# Shaping a minibinder for a DUF4232 protein

The target is a DUF4232 domain-containing protein from the bacterial family Intrasporangiaceae, and the sequence used here may be just one domain of it.

Target sequence: MPFLRASTATVEGAAGSRYLTIRLTNGSSSSCHMVGYPGVSIVARDRRSQVGAAANRDTSARPVGVTLPPHGSTTFVLRVTQALNYPATTCQPVDAYGYRIYPPGSRTALLLADPDLTGCAKPAVRLMVVRPVGIPAL

Starting binder, an 84-residue miniprotein: MYEIEYFLAPAEDGYVFLGFLFRDEDGNEENDIELGILVPASIAAEAEAIARERVERNGYISEDDIEQFMKDAYDRVEAAEAAQ

The predicted pose of the binder on its target:
């Protein structure tokens, strides 16, 4: 599916992290099916360069299949740890533009802005954990 | 209306990201749209040529036409990959 759109539905803070509920909306003229984990990476302010490591998967949730008709949507949860919780030499903090999101099973991706995001250039620091699409927020 | 830019950026091992930035004509970044395609690094030159041709032909695009633009780009990239 070459045309999905991402938006932030909610943001909740907890214990040095932010939990984003991200909405994926089918902008295509045909239905699409997906199951599993989105790929999520941080992009720098240039909107091009990946910053650090991609999100880890939260395997505590069991993936379910989702069918999106045109204009239909689903959500997923992304936990983002605050980069400045780490020493600067460990993280090597970098101002970020936002997220590059790959829907499950897709080689296509989309950008979601987050003006409050700082990434870690050091890939040993893994800031993000992603849950599968279609799991109710909880 | 949107102005179209393309770019290539490093991605996962063996891939590059072919991005299309659709910039809001009034400069409101919040309305900008970015879409893109993971492309095998082995066809990065072909993918860039596809993107360049598409952007040069269609430097300005309406929101209603973005889906078809991306479908056309994806199909051409997929064809180039299959030709290897």
């Amino acid at each position: 599916m070459p045309f999905l759109r991402a938006s932030t539905a909610t943001v909740e803070g907890a214990a040095g992290s932010r939990y984003l509920t991200i909405r994926l909306t089918n902008g295509s003229s045909s239905s699409c099916h997906m199951v599993g984990y989105p790929g999520v990476s941080i992009v720098a302010r240039d909107r091009r360069s990946q910053v650090g490591a991609a999100a880890n998967r939260d395997t505590s949730a069991r993936p379910v299949g989702v069918t999106l008709p045109p204009h239909g949507s689903t959500t997923f949860v992304l936990r983002v740890t605050q980069a400045l919780n780490y020493p600067a030499t460990t993280c090597q903090p970098v101002d970020a533009y936002g997220y590059r999101i790959y829907p499950p099973g897709s080689r296509t991706a989309l950008l979601l802005a987050d003006p409050d995001l700082t990434g870690c250039a050091k890939p040993a620091v893994r800031l993000m954990v992603v849950r599968p699409v279609g799991i109710p927020a909880l | 209306m949107y102005e179209i830019e393309y770019f290539l950026a490093p991605a996962e091992d063996g891939y590059v990201f072919l991005g299309f930035l659709f910039r809001d004509e009034d400069g409101n970044e919040e309305n900008d749209i970015e879409l893109g395609i993971l492309v095998p690094a082995s066809i990065a030159a072909e993918a860039e040529a596809i993107a360049r041709e598409r952007v040069e032909r269609n430097g300005y695009i309406s929101e209603d036409d973005i889906e078809q633009f991306m479908k056309d780009a994806y199909d051409r990239v997929e064809a180039a990959e299959a030709a290897q």

The target site includes the strand residues Tyr102 and Thr108 through Leu111, together with Arg100 and loop residues such as Phe3, Ser28, Arg47, Arg48, Gln50 and Arg107. All structures and outcomes here are model predictions; none comes from an experiment.

Each round applies one or more swaps to the parent sequence, the best design so far. Swaps always refer to the binder. The starting binder cannot be placed reliably on the target, so its residues begin with no known partners.

## The binder's sheet and second helix

Round 1: what does F17I+L21S+G36A do? It trims two hydrophobic residues in strand 2 and adds a methyl group in strand 3.

Result: Predicted binding is about the same, and the binder still has no dependable position.

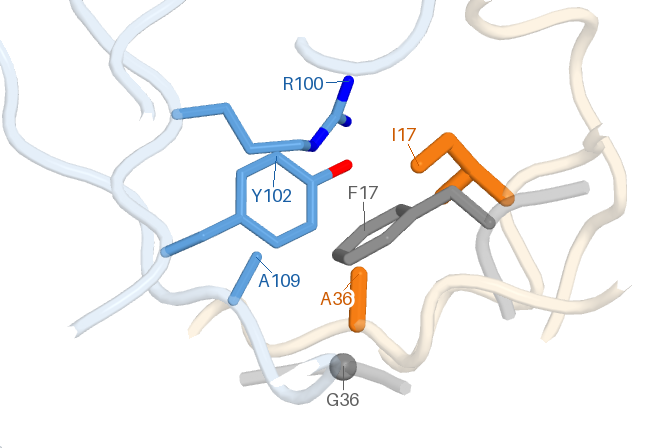
G36A and F17I near target Arg100, Tyr102 and Ala109, with old side chains in gray, new ones in orange and target residues in blue. Dashes in these pictures mark polar contacts in a single prediction; only those that persist from model to model count as bonds in the text.

Round 2: how about R23G+G36R+L38R, which removes an arginine from strand 2 and puts two in strand 3?

Result: The set is predicted to impair binding. No clear pose emerges, though added positive charge may suit an arginine-rich site poorly.

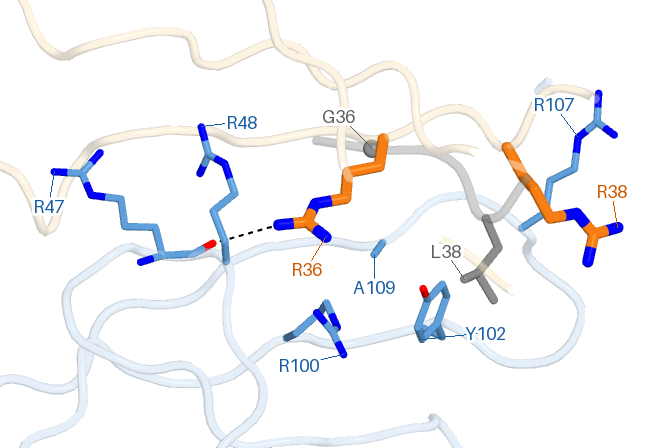
G36R and L38R with target Arg47, Arg48, Arg100, Tyr102, Arg107 and Ala109.

Round 3: what happens with I33E+I37E+L38V, which makes two strand 3 isoleucines acidic and shortens a leucine?

Result: Together they are predicted to impair binding. Placement stays uncertain, so no contact explains why.

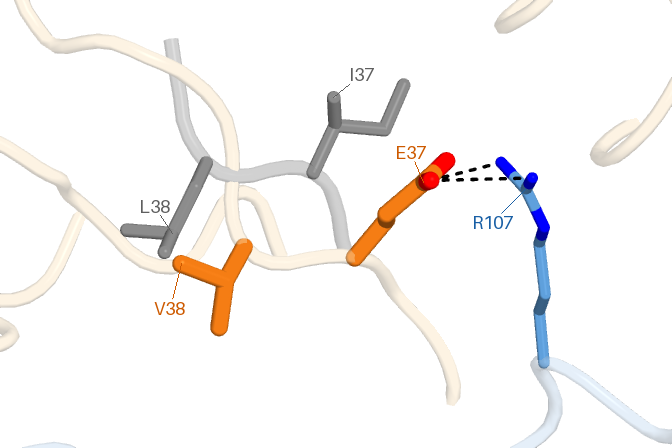
L38V and I37E near target Arg107, with the old binder overlaid on the new pose.

Round 4: does F17W+E29D+K71L matter? It enlarges a strand 2 ring, shortens a loop acid and replaces a helix 2 lysine with leucine.

Result: Binding is predicted to suffer, with the pose unresolved and no swap singled out.

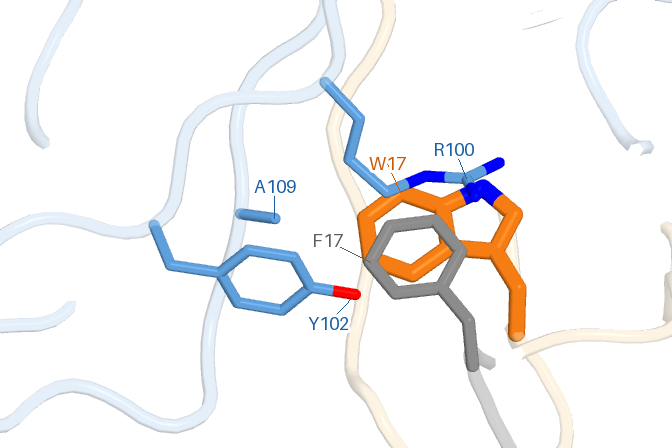
F17W beside target Arg100, Tyr102 and Ala109.

Round 5: what does I37D do alone, putting a short acid in place of a branched hydrophobic residue in strand 3?

Result: This swap is predicted to impair binding, again without a trustworthy pose. Aspartate is a poor strand former, and both acids tried here may remove useful hydrophobic bulk.

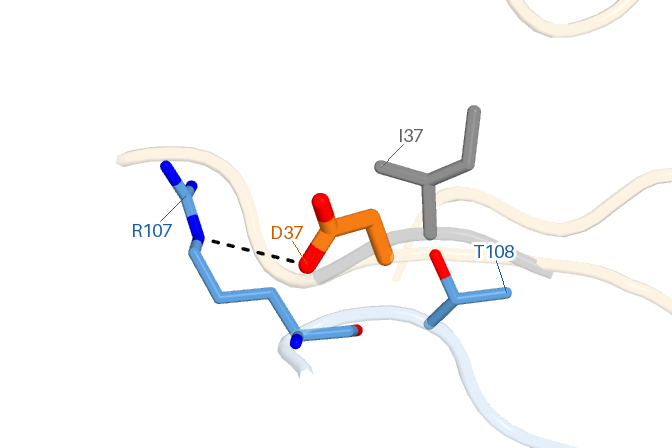
I37D next to target Arg107 and Thr108.

Round 6: what about E34S+G36Y+E63R? It removes an acid and adds a ring in strand 3, and reverses a charge in helix 2.

Result: The model expects impaired binding and offers no firm placement to explain it.

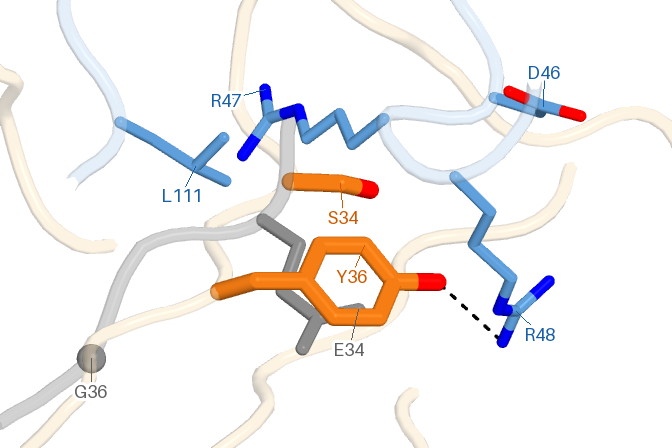
G36Y and E34S with target Asp46, Arg47, Arg48 and Leu111, the old binder overlaid on the new pose.

Round 7: how does A9F+F17L+I66F fare, adding rings to strand 1 and helix 2 while taking one from strand 2?

Result: Redistributing the aromatics is predicted to impair binding. Docking remains ambiguous.

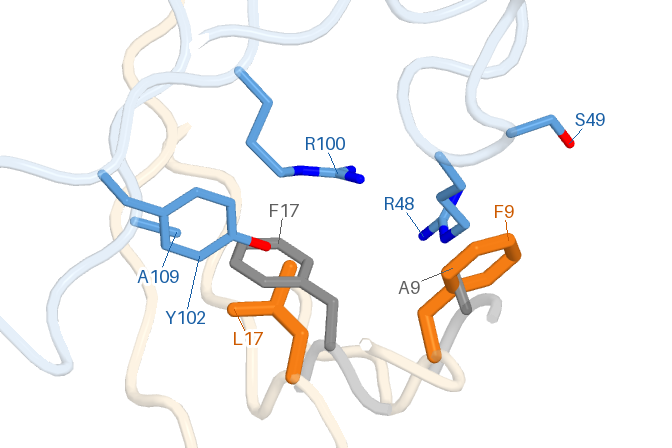
F17L and A9F near target Arg48, Ser49, Arg100, Tyr102 and Ala109.

Round 8: what follows from F7R+L35V+Y74D, which trades rings in strand 1 and helix 2 for charges and shortens a strand 3 leucine?

Result: Predicted binding declines, with no reliable contacts to inspect. Lost hydrophobic surface is one possible cause.

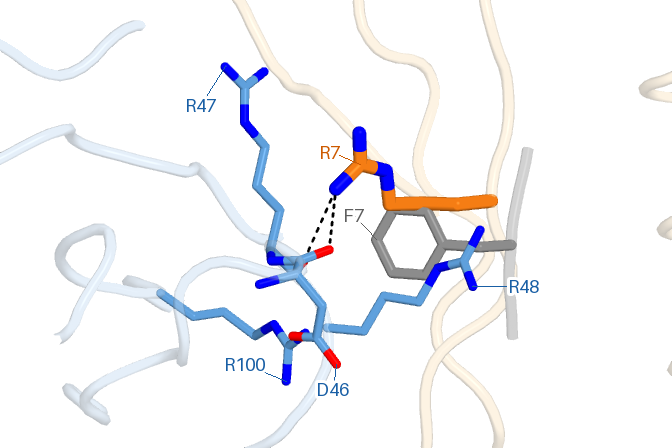
F7R with target Asp46, Arg47, Arg48 and Arg100.

Round 9: what does E67W do, replacing a helix 2 acid with a large aromatic?

Result: Binding is predicted to stay roughly level. Neither design has a settled pose, so this says little about the position.

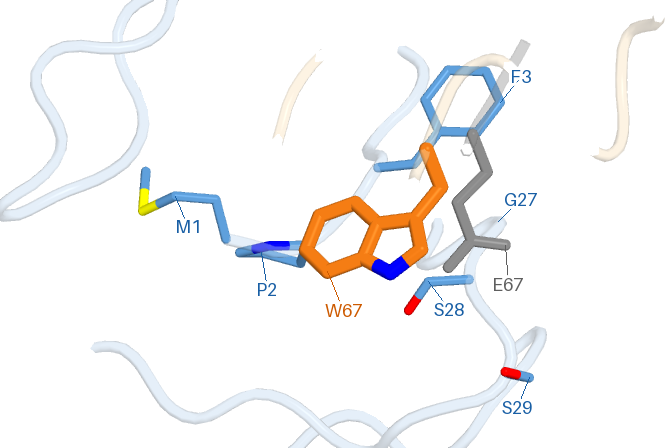
E67W near target Met1, Pro2, Phe3 and Ser28.

Round 10: and A9W, which puts the same large side chain on strand 1?

Result: It is predicted to impair binding, and the pose remains in doubt. As in round 7, position 9 may lack room for a ring.

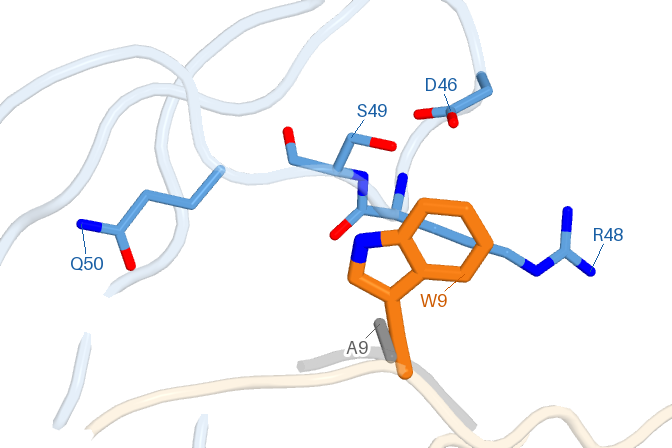
A9W beside target Asp46, Arg48, Ser49 and Gln50.

Round 11: what comes of Y6S+F17W+E34M? It shrinks a strand 1 ring, enlarges one in strand 2 and makes a strand 3 acid nonpolar.

Result: Little change in binding is predicted, and the binder finds no definite position.

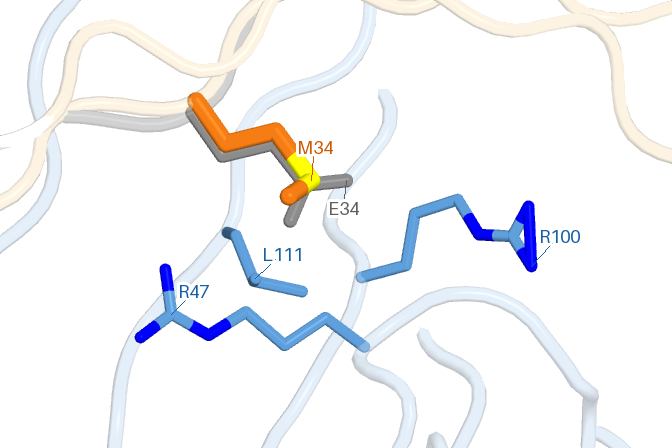
E34M near target Arg47, Arg100 and Leu111.

Round 12: what about E34V+L38A+Y74I, which puts small nonpolar residues at two strand 3 positions and isoleucine in place of a helix 2 tyrosine?

Result: This trio is predicted to improve binding greatly and becomes the parent sequence, now with a well-defined pose. Binder Val34 rests against target Leu111, and their backbones hydrogen-bond. Binder Ala38 lies against target Tyr102 and uses its backbone to hydrogen-bond with Arg107, including that residue's backbone. Binder Ile74 only grazes target Thr108.

The pattern suggests that strand 3 pairs with the target's strand. Valine favors strand geometry, and alanine may let the backbones approach closely, but no variant isolates any of the three swaps.

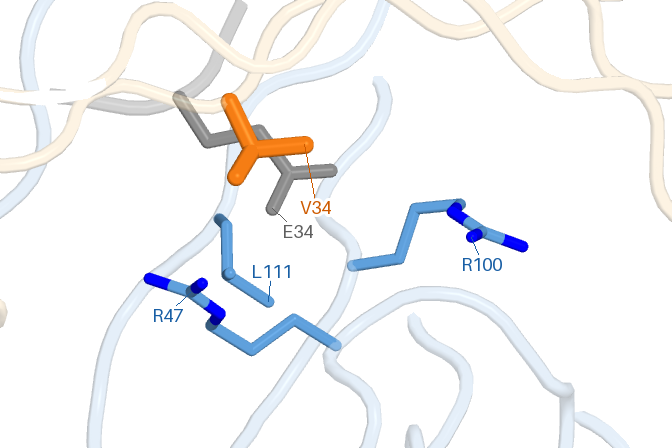
E34V with target Arg47, Arg100 and Leu111.

## Around target Phe3, Ser28 and Arg107

Round 13: what does E67A do? Binder Glu67 lies against target Phe3 and hydrogen-bonds to Ser28.

Result: The swap is predicted to impair binding. Ala67 keeps the Phe3 contact but cannot make the side-chain hydrogen bond, which probably accounts for the loss.

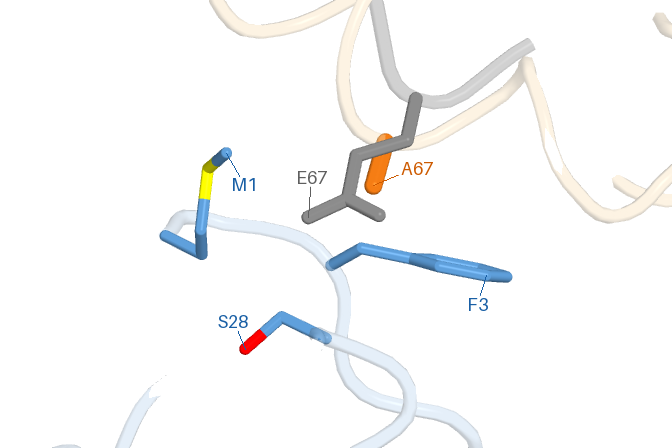
E67A near target Met1, Phe3 and Ser28.

Round 14: how about P40L, in strand 3, where the proline just brushes target Arg107?

Result: Binding is predicted to weaken. Leu40 makes the same faint contact, and binder Glu78 even gains a salt bridge to target Arg107, so the contacts do not explain it. Proline's rigidity may help shape the strand's end.

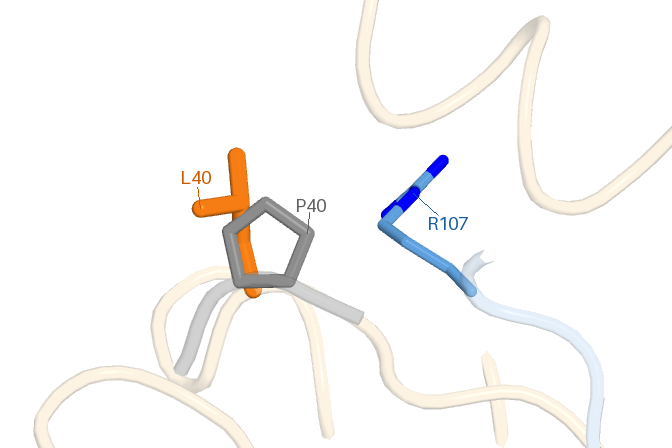
P40L beside target Arg107.

Round 15: what happens with F7Y+P10Q+E67S? Binder Phe7 leans on target Arg48, Pro10 has no consistent partner, and Glu67 engages target Phe3 and Ser28.

Result: The combination is predicted to impair binding severely. Tyr7 keeps target Arg48 and hydrogen-bonds to the Arg47 backbone, binder Ala9 now meets Arg48, and Gln10 skims target Gln50 and Arg100. Ser67 retains Phe3 but loses Ser28. That loss may contribute, though the other swaps could share responsibility.

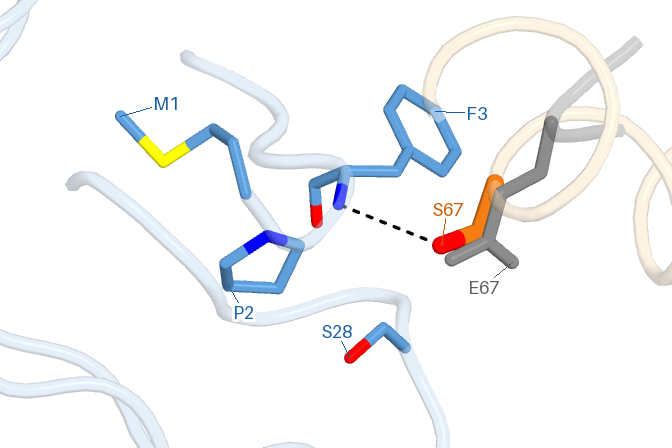
E67S with target Met1, Pro2, Phe3 and Ser28.

Round 16: does R76E make a difference? It reverses the charge of a helix 2 residue that has no lasting contact with the target.

Result: It is predicted to improve binding and joins the parent sequence. Glu76 has no regular partner either, but binder Glu78 gains a salt bridge to target Arg107. That bridge also appeared in round 14, so it cannot be the whole explanation. A more negative binder may simply complement the target's arginines better.

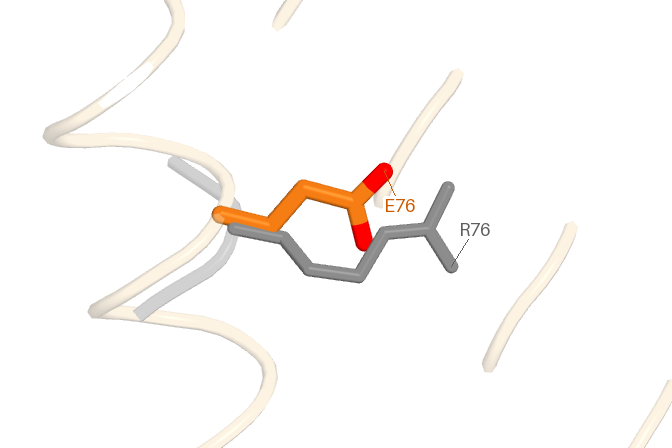
R76E, with no target residue close enough to draw.

## The Arg47 loop, the central strand and the Phe3 patch

Round 17: what does L21Q+V39I+E67K do? Binder Leu21 sits against target Arg47, Val39 lightly touches Arg107, and Glu67 contacts Phe3 and Ser28, hydrogen-bonding to the latter.

Result: A steep drop in binding is predicted. Gln21 hydrogen-bonds to target Arg48 instead, Ile39 still only brushes Arg107, and Lys67 keeps Phe3 but trades Ser28 for the Gly27 backbone. Target Arg47 gains contacts with binder Glu29 and Val34 and is no longer near binder Arg23. Meanwhile, Val34 loses its backbone bond to target Leu111, so the new contacts may come at the cost of strand pairing.

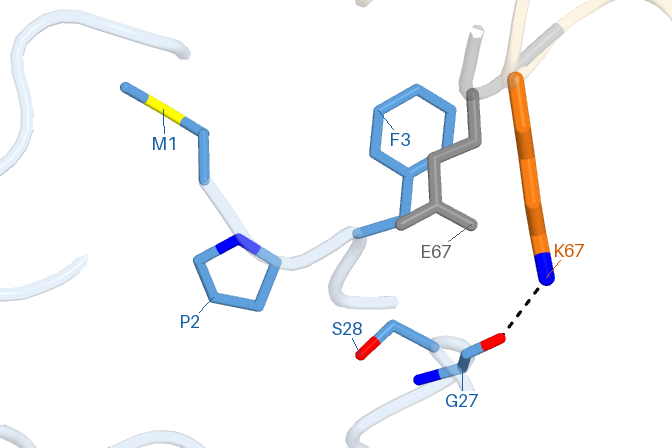
E67K near target Pro2, Phe3, Gly27 and Ser28.

Round 18: what about P10V+R23P+E67D? Binder Pro10 grazes target Gln50, Arg23 sits near the like charges of Arg47 and Arg48, and Glu67 meets Phe3 and Ser28.

Result: These swaps are predicted to impair binding sharply. Val10 skims target Gln50 and Arg100, Pro23 and Asp67 hold no stable contacts, and binder Glu12 loses its hydrogen bond to Gln50. The like-charge pairing is gone, but proline may distort strand 2, and aspartate may be too short to stand in for glutamate.

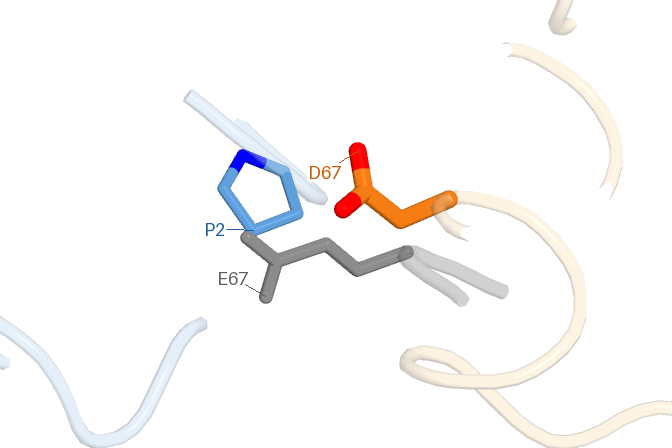
E67D near target Pro2, with the old binder overlaid on the new pose.

Round 19: how does G36E+E67M+E81D fare? Binder Gly36 shares a backbone hydrogen bond with target Ala109, Glu67 engages Phe3 and Ser28, and Glu81 forms a salt bridge with Arg107.

Result: Predicted binding falls heavily, and the binder can no longer be placed with confidence. A side chain at position 36 may crowd the paired strands, but the other two swaps also alter interface residues, so the cause stays open.

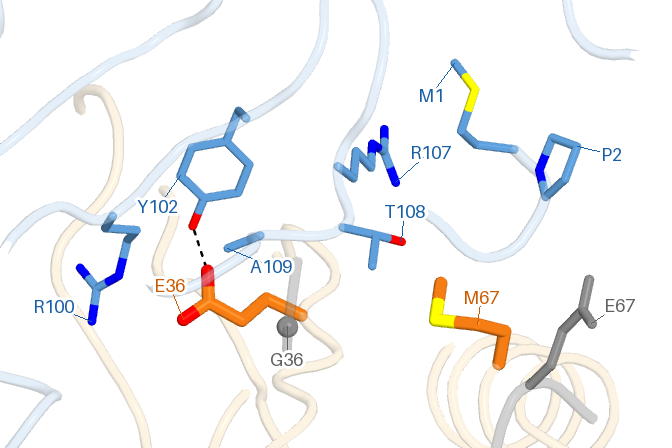
G36E and E67M with target Pro2, Arg100, Tyr102, Arg107, Thr108 and Ala109.

## The assembled interface

The best design is the round 16 sequence, carrying E34V+L38A+Y74I+R76E. It is predicted to bind far better than the start, with a confidently modelled interface.

Final binder: MYEIEYFLAPAEDGYVFLGFLFRDEDGNEENDIVLGIAVPASIAAEAEAIARERVERNGYISEDDIEQFMKDAIDEVEAAEAAQ

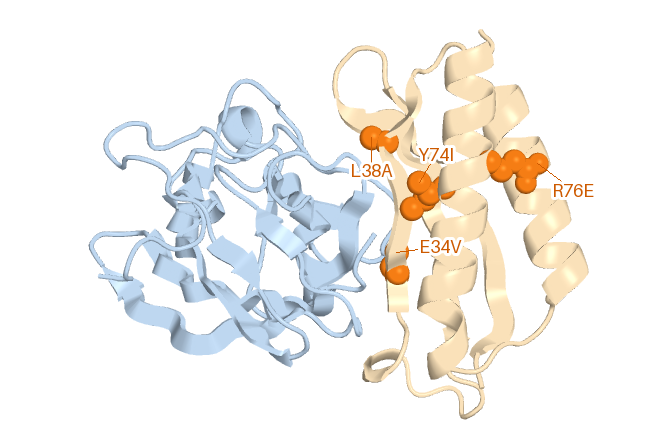
The final complex, with the target pale blue, the binder pale orange and side chains that differ from the start as orange spheres.

## What this target wants

The predictions favor a binder strand that pairs with the target's backbone: Val34 with Leu111, Gly36 with Ala109 and Ala38 with Arg107. The favored pattern is a compact hydrophobic residue at 34, glycine at 36 and a small side chain at 38, although none was tested alone.

Nonpolar side chains flank this pairing. Binder Leu35 meets target Phe3 and Leu110, Ile37 meets Arg107 and Thr108, and Ile66 meets Phe3. Binder Phe17 covers target Arg100, Tyr102 and Ala109, while Phe7 and Leu21 lie against Arg48 and Arg47, respectively.

Around that core, the predictions favor acids. Binder Glu5 pairs with target Arg48, Glu29 and Asp32 with Arg47, and Glu78 and Glu81 with Arg107. Glutamate is also preferred over arginine at 76, away from direct contact. Binder Glu12 hydrogen-bonds to target Gln50, and Glu67 reaches both Phe3 and Ser28; once a pose exists, every design that replaces Glu67 is predicted to bind less well.

The predictions argue against acids at 37, bulky rings at 9 and leucine in place of Pro40. They also suggest caution with large side chains at 36 and prolines within strand 2, although those swaps only appear alongside others.